# Side-chain swaps in a nanobody designed against a hydrogenase maturation protease

The target was a bacterial hydrogenase maturation protease of family A31.

Target sequence: MKTAIMGFGNPVRSDDAVGIYVIEELRKKLPETEDISIFDMGTAAFEVLFGLKGHDRIILVDAVLNSNEPVGTLFKVPAEEVMKAPQDDPMVFLHGMKWDQALSYTKKIMQDEYPEDIQVYLVAIENTKLEVDLSDEVKDAGDKIVQHILEDLKLPIPS

Starting nanobody, numbered sequentially rather than by an antibody scheme: DVQLVESGGGLVQPGGSLRLSCAASGRNFSKRNMGWFRQAPGKAREFVVAILRRVIIEDAVSLEGRFTISRDNAKNTVYLQINSLRPEDTAVYYCASVDPGGGITRSALEKYGYWGQGTLVTVSS

The predicted pose of the binder on its target:
């Protein structure tokens, strides 16, 4: 089973860097092998196609604004829920994700090669000021995502 | 109107595990935001975890990954799996739900939710 883990965010925009933080922590804990690929996507959401190609399981990590939840709230979302949320749905805030549109486009292109197992981790944020540090709440959420990803890969949980 | 009935509480040893259940009456269970809260003696009620359809909502600070929510739409039931129980997990655990079309926020559950009677979990110290 080949797994791609993609982190999104802007590393100089405070809490918008949480996806990048998670990727960096995972690189410390996981070998990049033929079975596990870790991608720093930055803000290049449309390039998600390159991460999907050749992988069976996809994990996306990003921040989300306007969720109406406290900072640091963690959402575990199958990508299908992001792509299919109606406009009158309580989860309409998910439609603002730019990789959402890229996934929809990629699904049309890849057809039968499109991986169906795509799990998204989102962290509720408010602070996107030009800063390099995560808030404590968002860092804690990032650490929890790392734990969830290790569990999803059925690997030992670091203490 | 919906009725929520929690069960599965009891006395457990530290380090043990417990699975709480919340049986819900009514239609459209699969579309409802369902959540777990807890209230320790002398403390304010706090959010544990919630689920709307297939989306899980967690508070990163308070949970440490020991609390897992799941739902069984065929049984109109939501579960809370609690692992590695600690004395500070001693509390009454409440199930809550909002009507379909309500918000997914913990604030929506707190302000507009239907609540069960709660089930007591006691972790011996």

None of these binders was made or tested; all structures and binding outcomes are computed predictions.

## 1. I56D

I56D probably left the binder holding the target far less tightly, according to the prediction. In the parent (the best design so far, here the starting one), I56 in CDR2 formed a backbone-to-backbone hydrogen bond with K76, on a target strand. The variant had no reliable bound pose. Aspartate has the same backbone groups but favors strand geometry much less than isoleucine, so it may have disrupted the pairing indirectly. The swap was dropped.

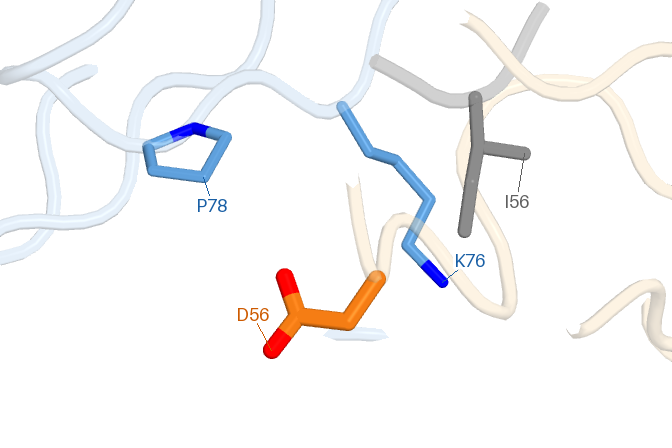
I56D laid onto the parent's pose, with the old side chain gray, the new one orange, and target K76 and P78 blue. Dashes in these pictures mark polar contacts in a single prediction; a bond that most other predictions lack is treated as absent in the text.

## 2. L52Y/R54D/I104L

The bottom line on L52Y/R54D/I104L was poorer predicted binding. The parent's L52 and I104 both rested on target loop residues P90 and M91, while its R54 lay against target P78 and E81 and formed a salt bridge with E80. The variant could not be placed with confidence. An aspartate facing those glutamates could have been repelled, but the swaps' effects could not be separated. None was kept.

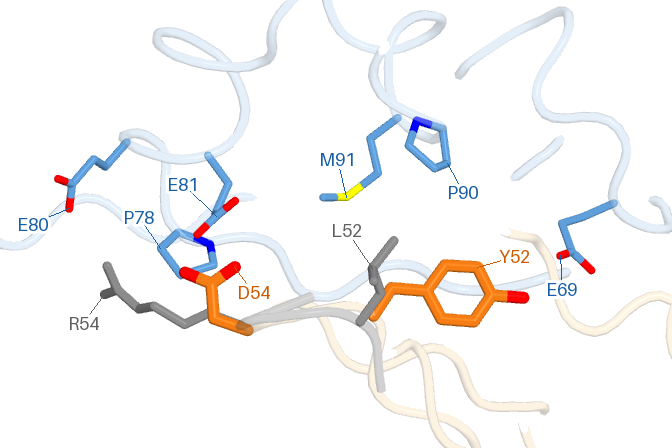
L52Y and R54D laid onto the parent's pose, with target E69, P78, E80, E81, P90 and M91.

## 3. R54G

R54G appeared detrimental to predicted binding. No dependable pose emerged, but glycine has no side chain to replace arginine's packing on target P78 and E81 or its salt bridge to E80. This suggested that a long, positive side chain suited that acidic helical patch. R54 stayed.

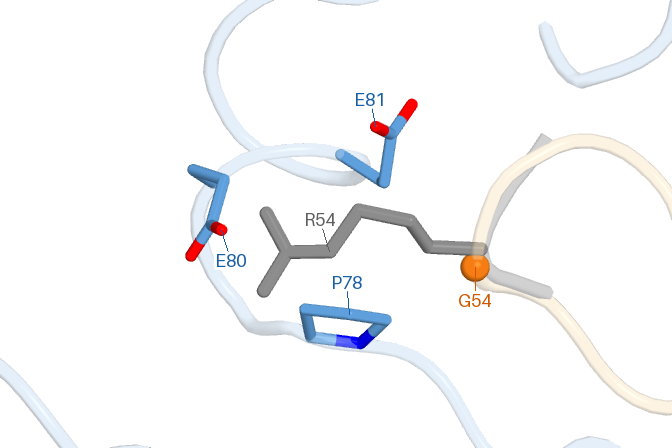
R54G beside target P78, E80 and E81.

## 4. I57D

As for I57D, the binder ended up with far worse predicted binding. The parent's I57 packed against F75 on the target strand, whereas the variant found no convincing pose. Pressing a carboxylate against an aromatic ring would likely cost both hydrophobic contact and hydration. The parent was retained.

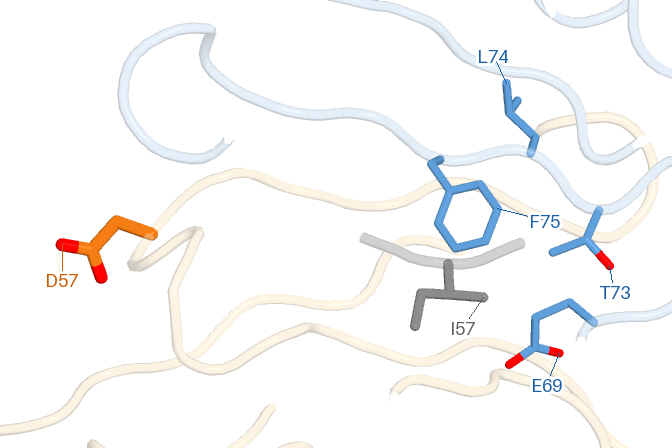
I57D overlaid on the parent's pose, with target E69, T73, L74 and F75.

## 5. I56E

In the prediction, I56E probably left the binder gripping the target much less tightly. The parent's backbone bond to target K76 gave way to an uncertain pose. Glutamate reaches one carbon farther than aspartate, so short reach was unlikely to be the whole explanation for I56D. Both acids lack isoleucine's hydrophobic, β-branched shape. I56 stayed.

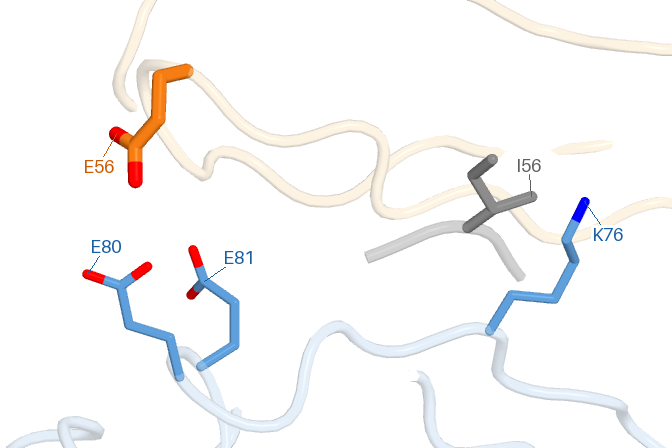
I56E overlaid on the parent's pose, with target K76, E80 and E81.

## 6. I56Y

The verdict on I56Y was much poorer predicted binding. Again there was no trustworthy pose in which to check the bond to target K76. Tyrosine is uncharged and comfortable in strands, so neither charge nor strand preference covered all three losses at this position. Isoleucine's compact aliphatic shape may have mattered, though the backbone contact alone did not explain why. The swap was discarded.

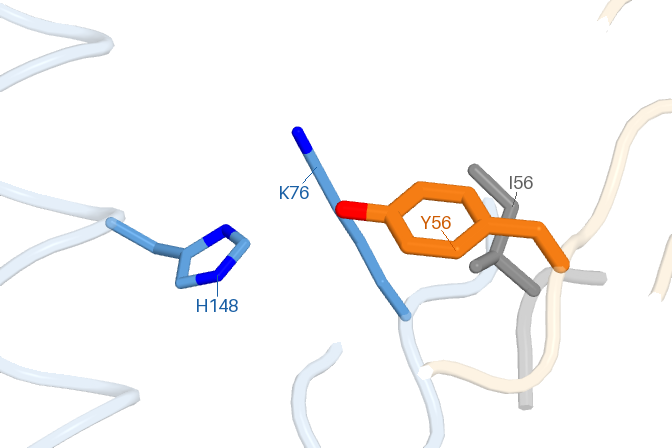
I56Y with target K76 and H148.

## 7. V55I

V55I appeared beneficial to modelled binding. The binder's V55 had packed against target V77, E81 and M91, and I55 touched the same residues. Isoleucine keeps valine's β-branch and adds a carbon, which plausibly filled the space between them more snugly. This variant became the parent.

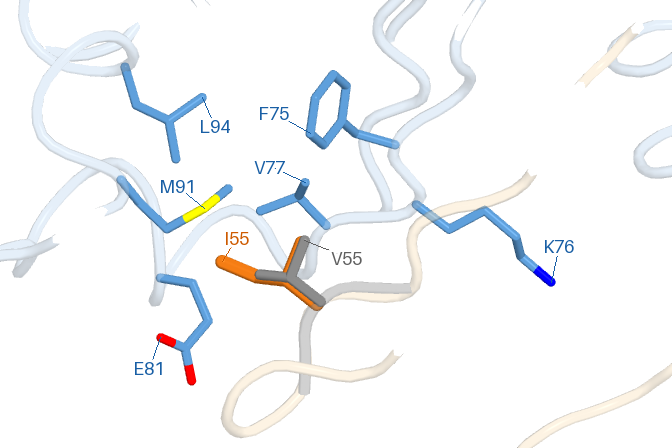
V55I among target F75, K76, V77, E81, M91 and L94.

## 8. G101K

With G101K, the binder was predicted to bind about as well as before. Neither glycine nor lysine at this CDR3 position made lasting contact with the target, which may explain the tolerance. Elsewhere, binder A60 lost its packing on target A141 at no evident cost. The parent was unchanged.

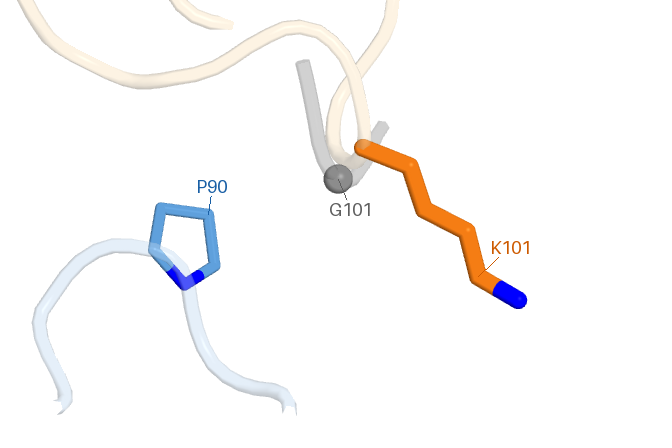
G101K with target P90.

## 9. I104L/R106W

I104L/R106W probably loosened the binder's hold greatly, going by the prediction. In the parent's CDR3, I104 packed against target P90, M91 and F93. Binder R106 made a salt bridge and a backbone hydrogen bond with target E69, lay against P70 and hydrogen-bonded to T73. The variant had no credible pose. Tryptophan cannot supply arginine's charge pairing, making it a reasonable suspect, but I104L could also have contributed. Both were dropped.

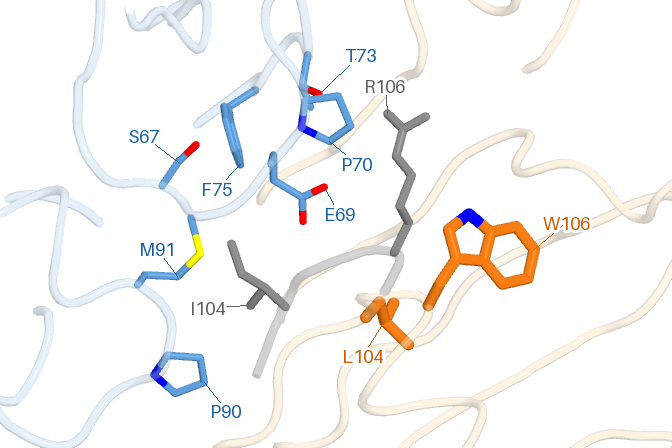
I104L/R106W laid onto the parent's pose, with target residues including E69, P70, T73, P90 and M91.

## 10. I55Y

The bottom line on I55Y was far poorer predicted binding. The parent's I55 nestled among target V77, E81 and M91, but the variant could not be reliably positioned. Together with V55I, this suggested a size limit: room for an extra carbon, but not for a phenol ring. I55 remained.

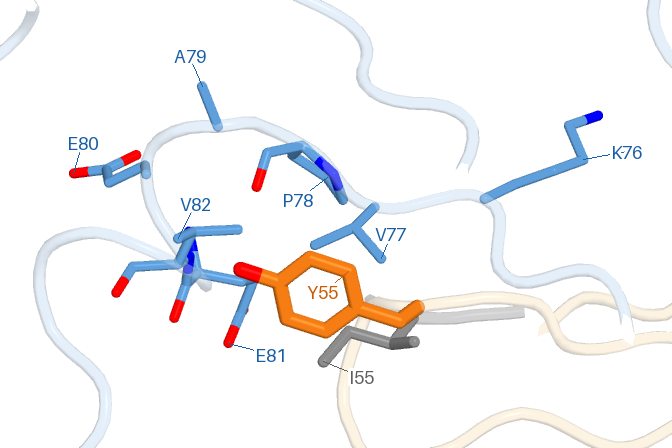
I55Y overlaid on the parent's pose, with target K76 through V82.

## 11. L52F/G101K

L52F/G101K appeared to help predicted binding. Binder F52 packed against target P90 and M91, as leucine had, while K101 still had no steady partner. Binder R53 lost its salt bridge to target E81, and binder I104 eased away from target P90.

Because G101K alone had made little difference to this same parent, L52F was the likely source of the gain. A flat aromatic face often packs well against proline and methionine. Both swaps were carried forward.

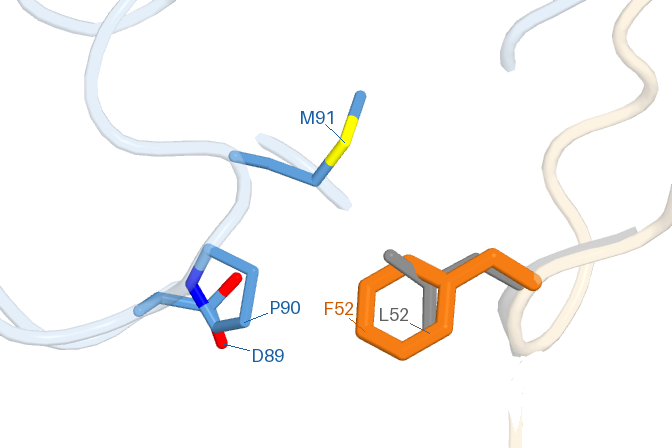
L52F beside target D89, P90 and M91.

## 12. F52P/R54K/R106N

As for F52P/R54K/R106N, the binder came out far worse in computed binding. Its pose was too uncertain to read. Proline removed the ring that had covered target P90 and M91, and asparagine removed the charge that had paired with target E69. Lysine at least preserved a positive charge for target E80 and E81, both salt-bridged by the parent's R54. No single swap could be blamed, and none was kept.

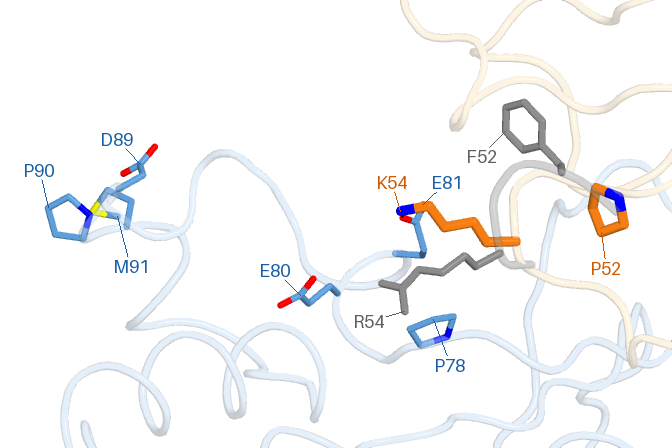
R54K and F52P with target P78, E80, E81, D89, P90 and M91.

## 13. E58D/T105N/R106G

E58D/T105N/R106G probably left the modelled binder attached far less tightly. Binder D58 kept the backbone bond and packing with target L74, but lost E58's packing and salt bridge with target K144 and its hydrogen bond to H148. Binder N105 only grazed target S67, N68 and E69, where threonine had packed on the last two. Binder G106 retained the backbone bond to target E69 but none of arginine's other contacts.

Gains elsewhere, including a hydrogen bond from binder S107 to target E69, did not compensate. Backbone bonds apparently were not enough without the accompanying side-chain contacts, though each swap's share was unknown. The parent stood.

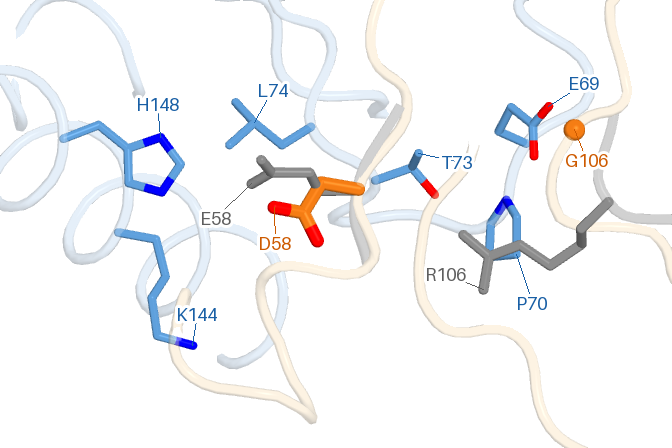
E58D and R106G with target E69, P70, T73, L74, K144 and H148.

## 14. E58D/P100L/I104V

The upshot of E58D/P100L/I104V was essentially unaffected predicted binding. Binder D58 kept only its backbone bond to target L74, and L100 lost proline's faint contact with target P90. Binder V104, however, packed on target P90 and M91, which the parent's I104 only brushed, and binder R53 regained its salt bridge to target E81.

Gains may have offset losses, or aspartate may have cost little. E58D was thus unlikely to explain the previous variant's large drop by itself. These swaps were not adopted.

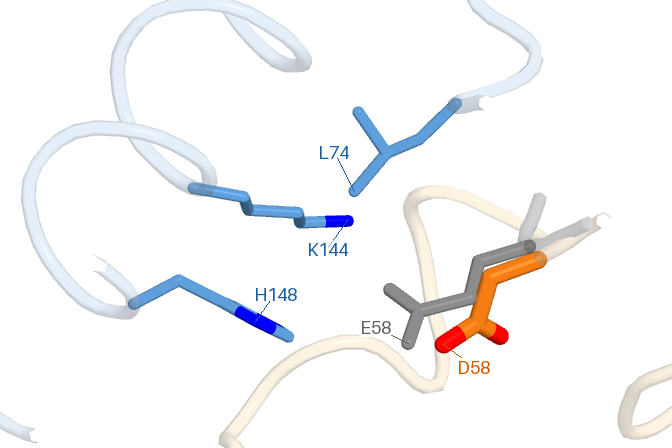
E58D with target L74, K144 and H148.

## 15. E58Q

E58Q appeared harmful to predicted binding. Glutamine preserved the backbone bond and packing with target L74 but lost the contacts with target K144 and H148. Since it is nearly glutamate's size, the missing negative charge was the likeliest cause. That also fitted the tolerance of aspartate in variant 14, although D58 had lacked those direct contacts too. E58 stayed.

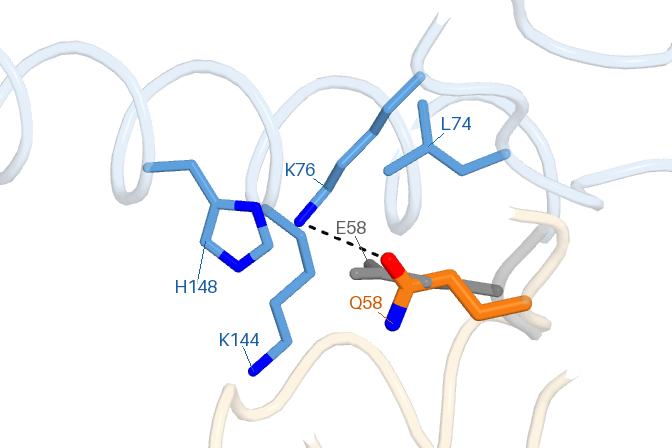
E58Q with target L74, K76, K144 and H148.

## 16. I57M

As for I57M, the binder ended up binding better in the prediction. Where isoleucine had packed only on target F75, methionine also reached target E69 and T73. Its longer, flexible chain seemed to spread across more surface while staying nonpolar, unlike the aspartate tried earlier.

Elsewhere, binder R53 regained its salt bridge to target E81. Target K144 lost its salt bridge with binder E58 but gained a hydrogen bond with the backbone of binder A60, so that bridge was apparently dispensable. This variant became the parent.

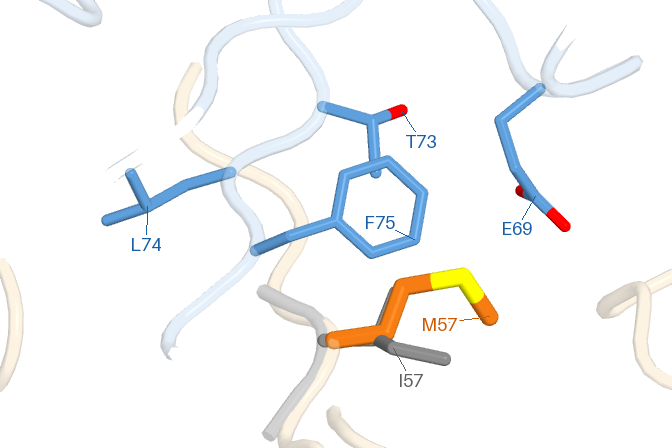
I57M beside target E69, T73, L74 and F75.

## 17. S107A

S107A probably left the binder holding on about as tightly, as computed. Neither serine nor alanine at this CDR3 position touched the target consistently, so the hydroxyl seemed to contribute little. The parent kept S107.

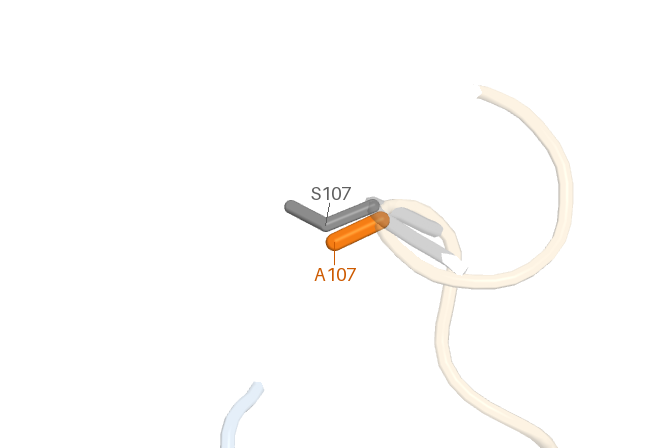
S107A, with no target residue near enough to draw.

## 18. G102R/T105S/A108E

The bottom line on G102R/T105S/A108E was improved predicted binding. Binder R102 brushed target P90, where glycine had made no steady contact. Binder S105 only grazed target E69, giving up threonine's packing on N68 and E69, and position 108 had no stable partner before or after. Binder R54 also lost its salt bridge to target E81. These contacts did not explain the gain, and no swap could be credited alone. All three were carried forward.

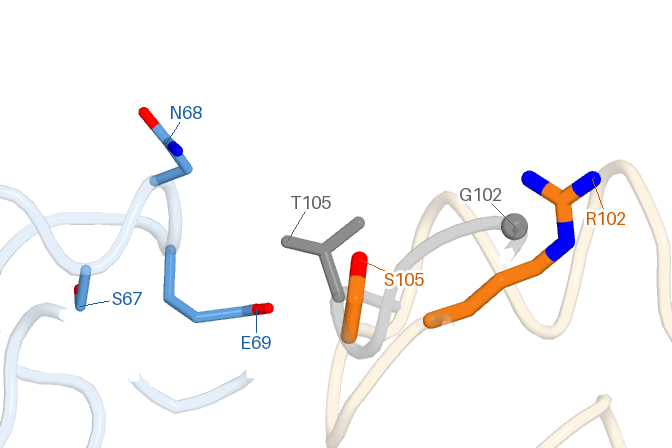
T105S and G102R with target S67, N68 and E69.

## The final design and what the target favored

The best design carried L52F/V55I/I57M/G101K/G102R/T105S/A108E. It was predicted to bind far better than the start, with a confidently modelled interface.

Final sequence: DVQLVESGGGLVQPGGSLRLSCAASGRNFSKRNMGWFRQAPGKAREFVVAIFRRIIMEDAVSLEGRFTISRDNAKNTVYLQINSLRPEDTAVYYCASVDPKRGISRSELEKYGYWGQGTLVTVSS

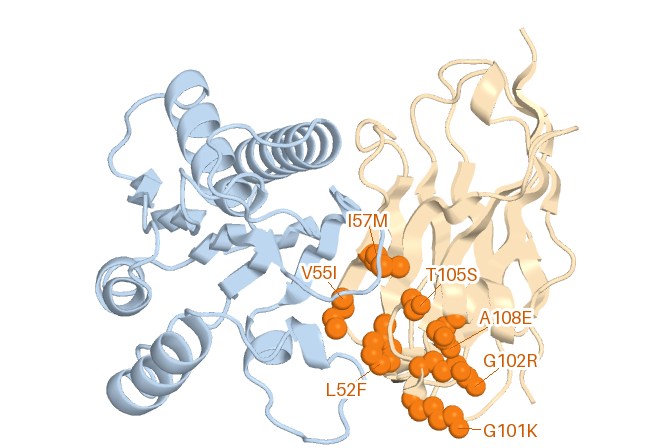
The final complex, with the target pale blue, the binder pale orange, and side chains that differ from the start as orange spheres.

The predictions favored a CDR2 that paired with the target's strand, through backbone bonds from binder I56 to target K76 and from binder E58 to target L74. Around this pairing, they favored well-fitted nonpolar side chains: phenylalanine at 52 against target P90 and M91, isoleucine at 55 against target V77, M91 and L94, and methionine at 57 across target E69, T73 and F75. Binder I104 added packing on target M91.

They also favored complementary charge. Binder R54 paired with target E80, binder R53 with target E81 and D89, and binder R106 with target E69, although R53 was never swapped and R106 never alone. At binder position 58, glutamate hydrogen-bonded to target H148 and was preferred to neutral glutamine.

The swaps to avoid, on these predictions, were acids at binder positions 56 and 57, tyrosine at 55 or 56, removal of the charge at 54 or 58, and combinations that replaced R106. Positions 101 and 107, which lacked steady target contacts, tolerated the swaps tried.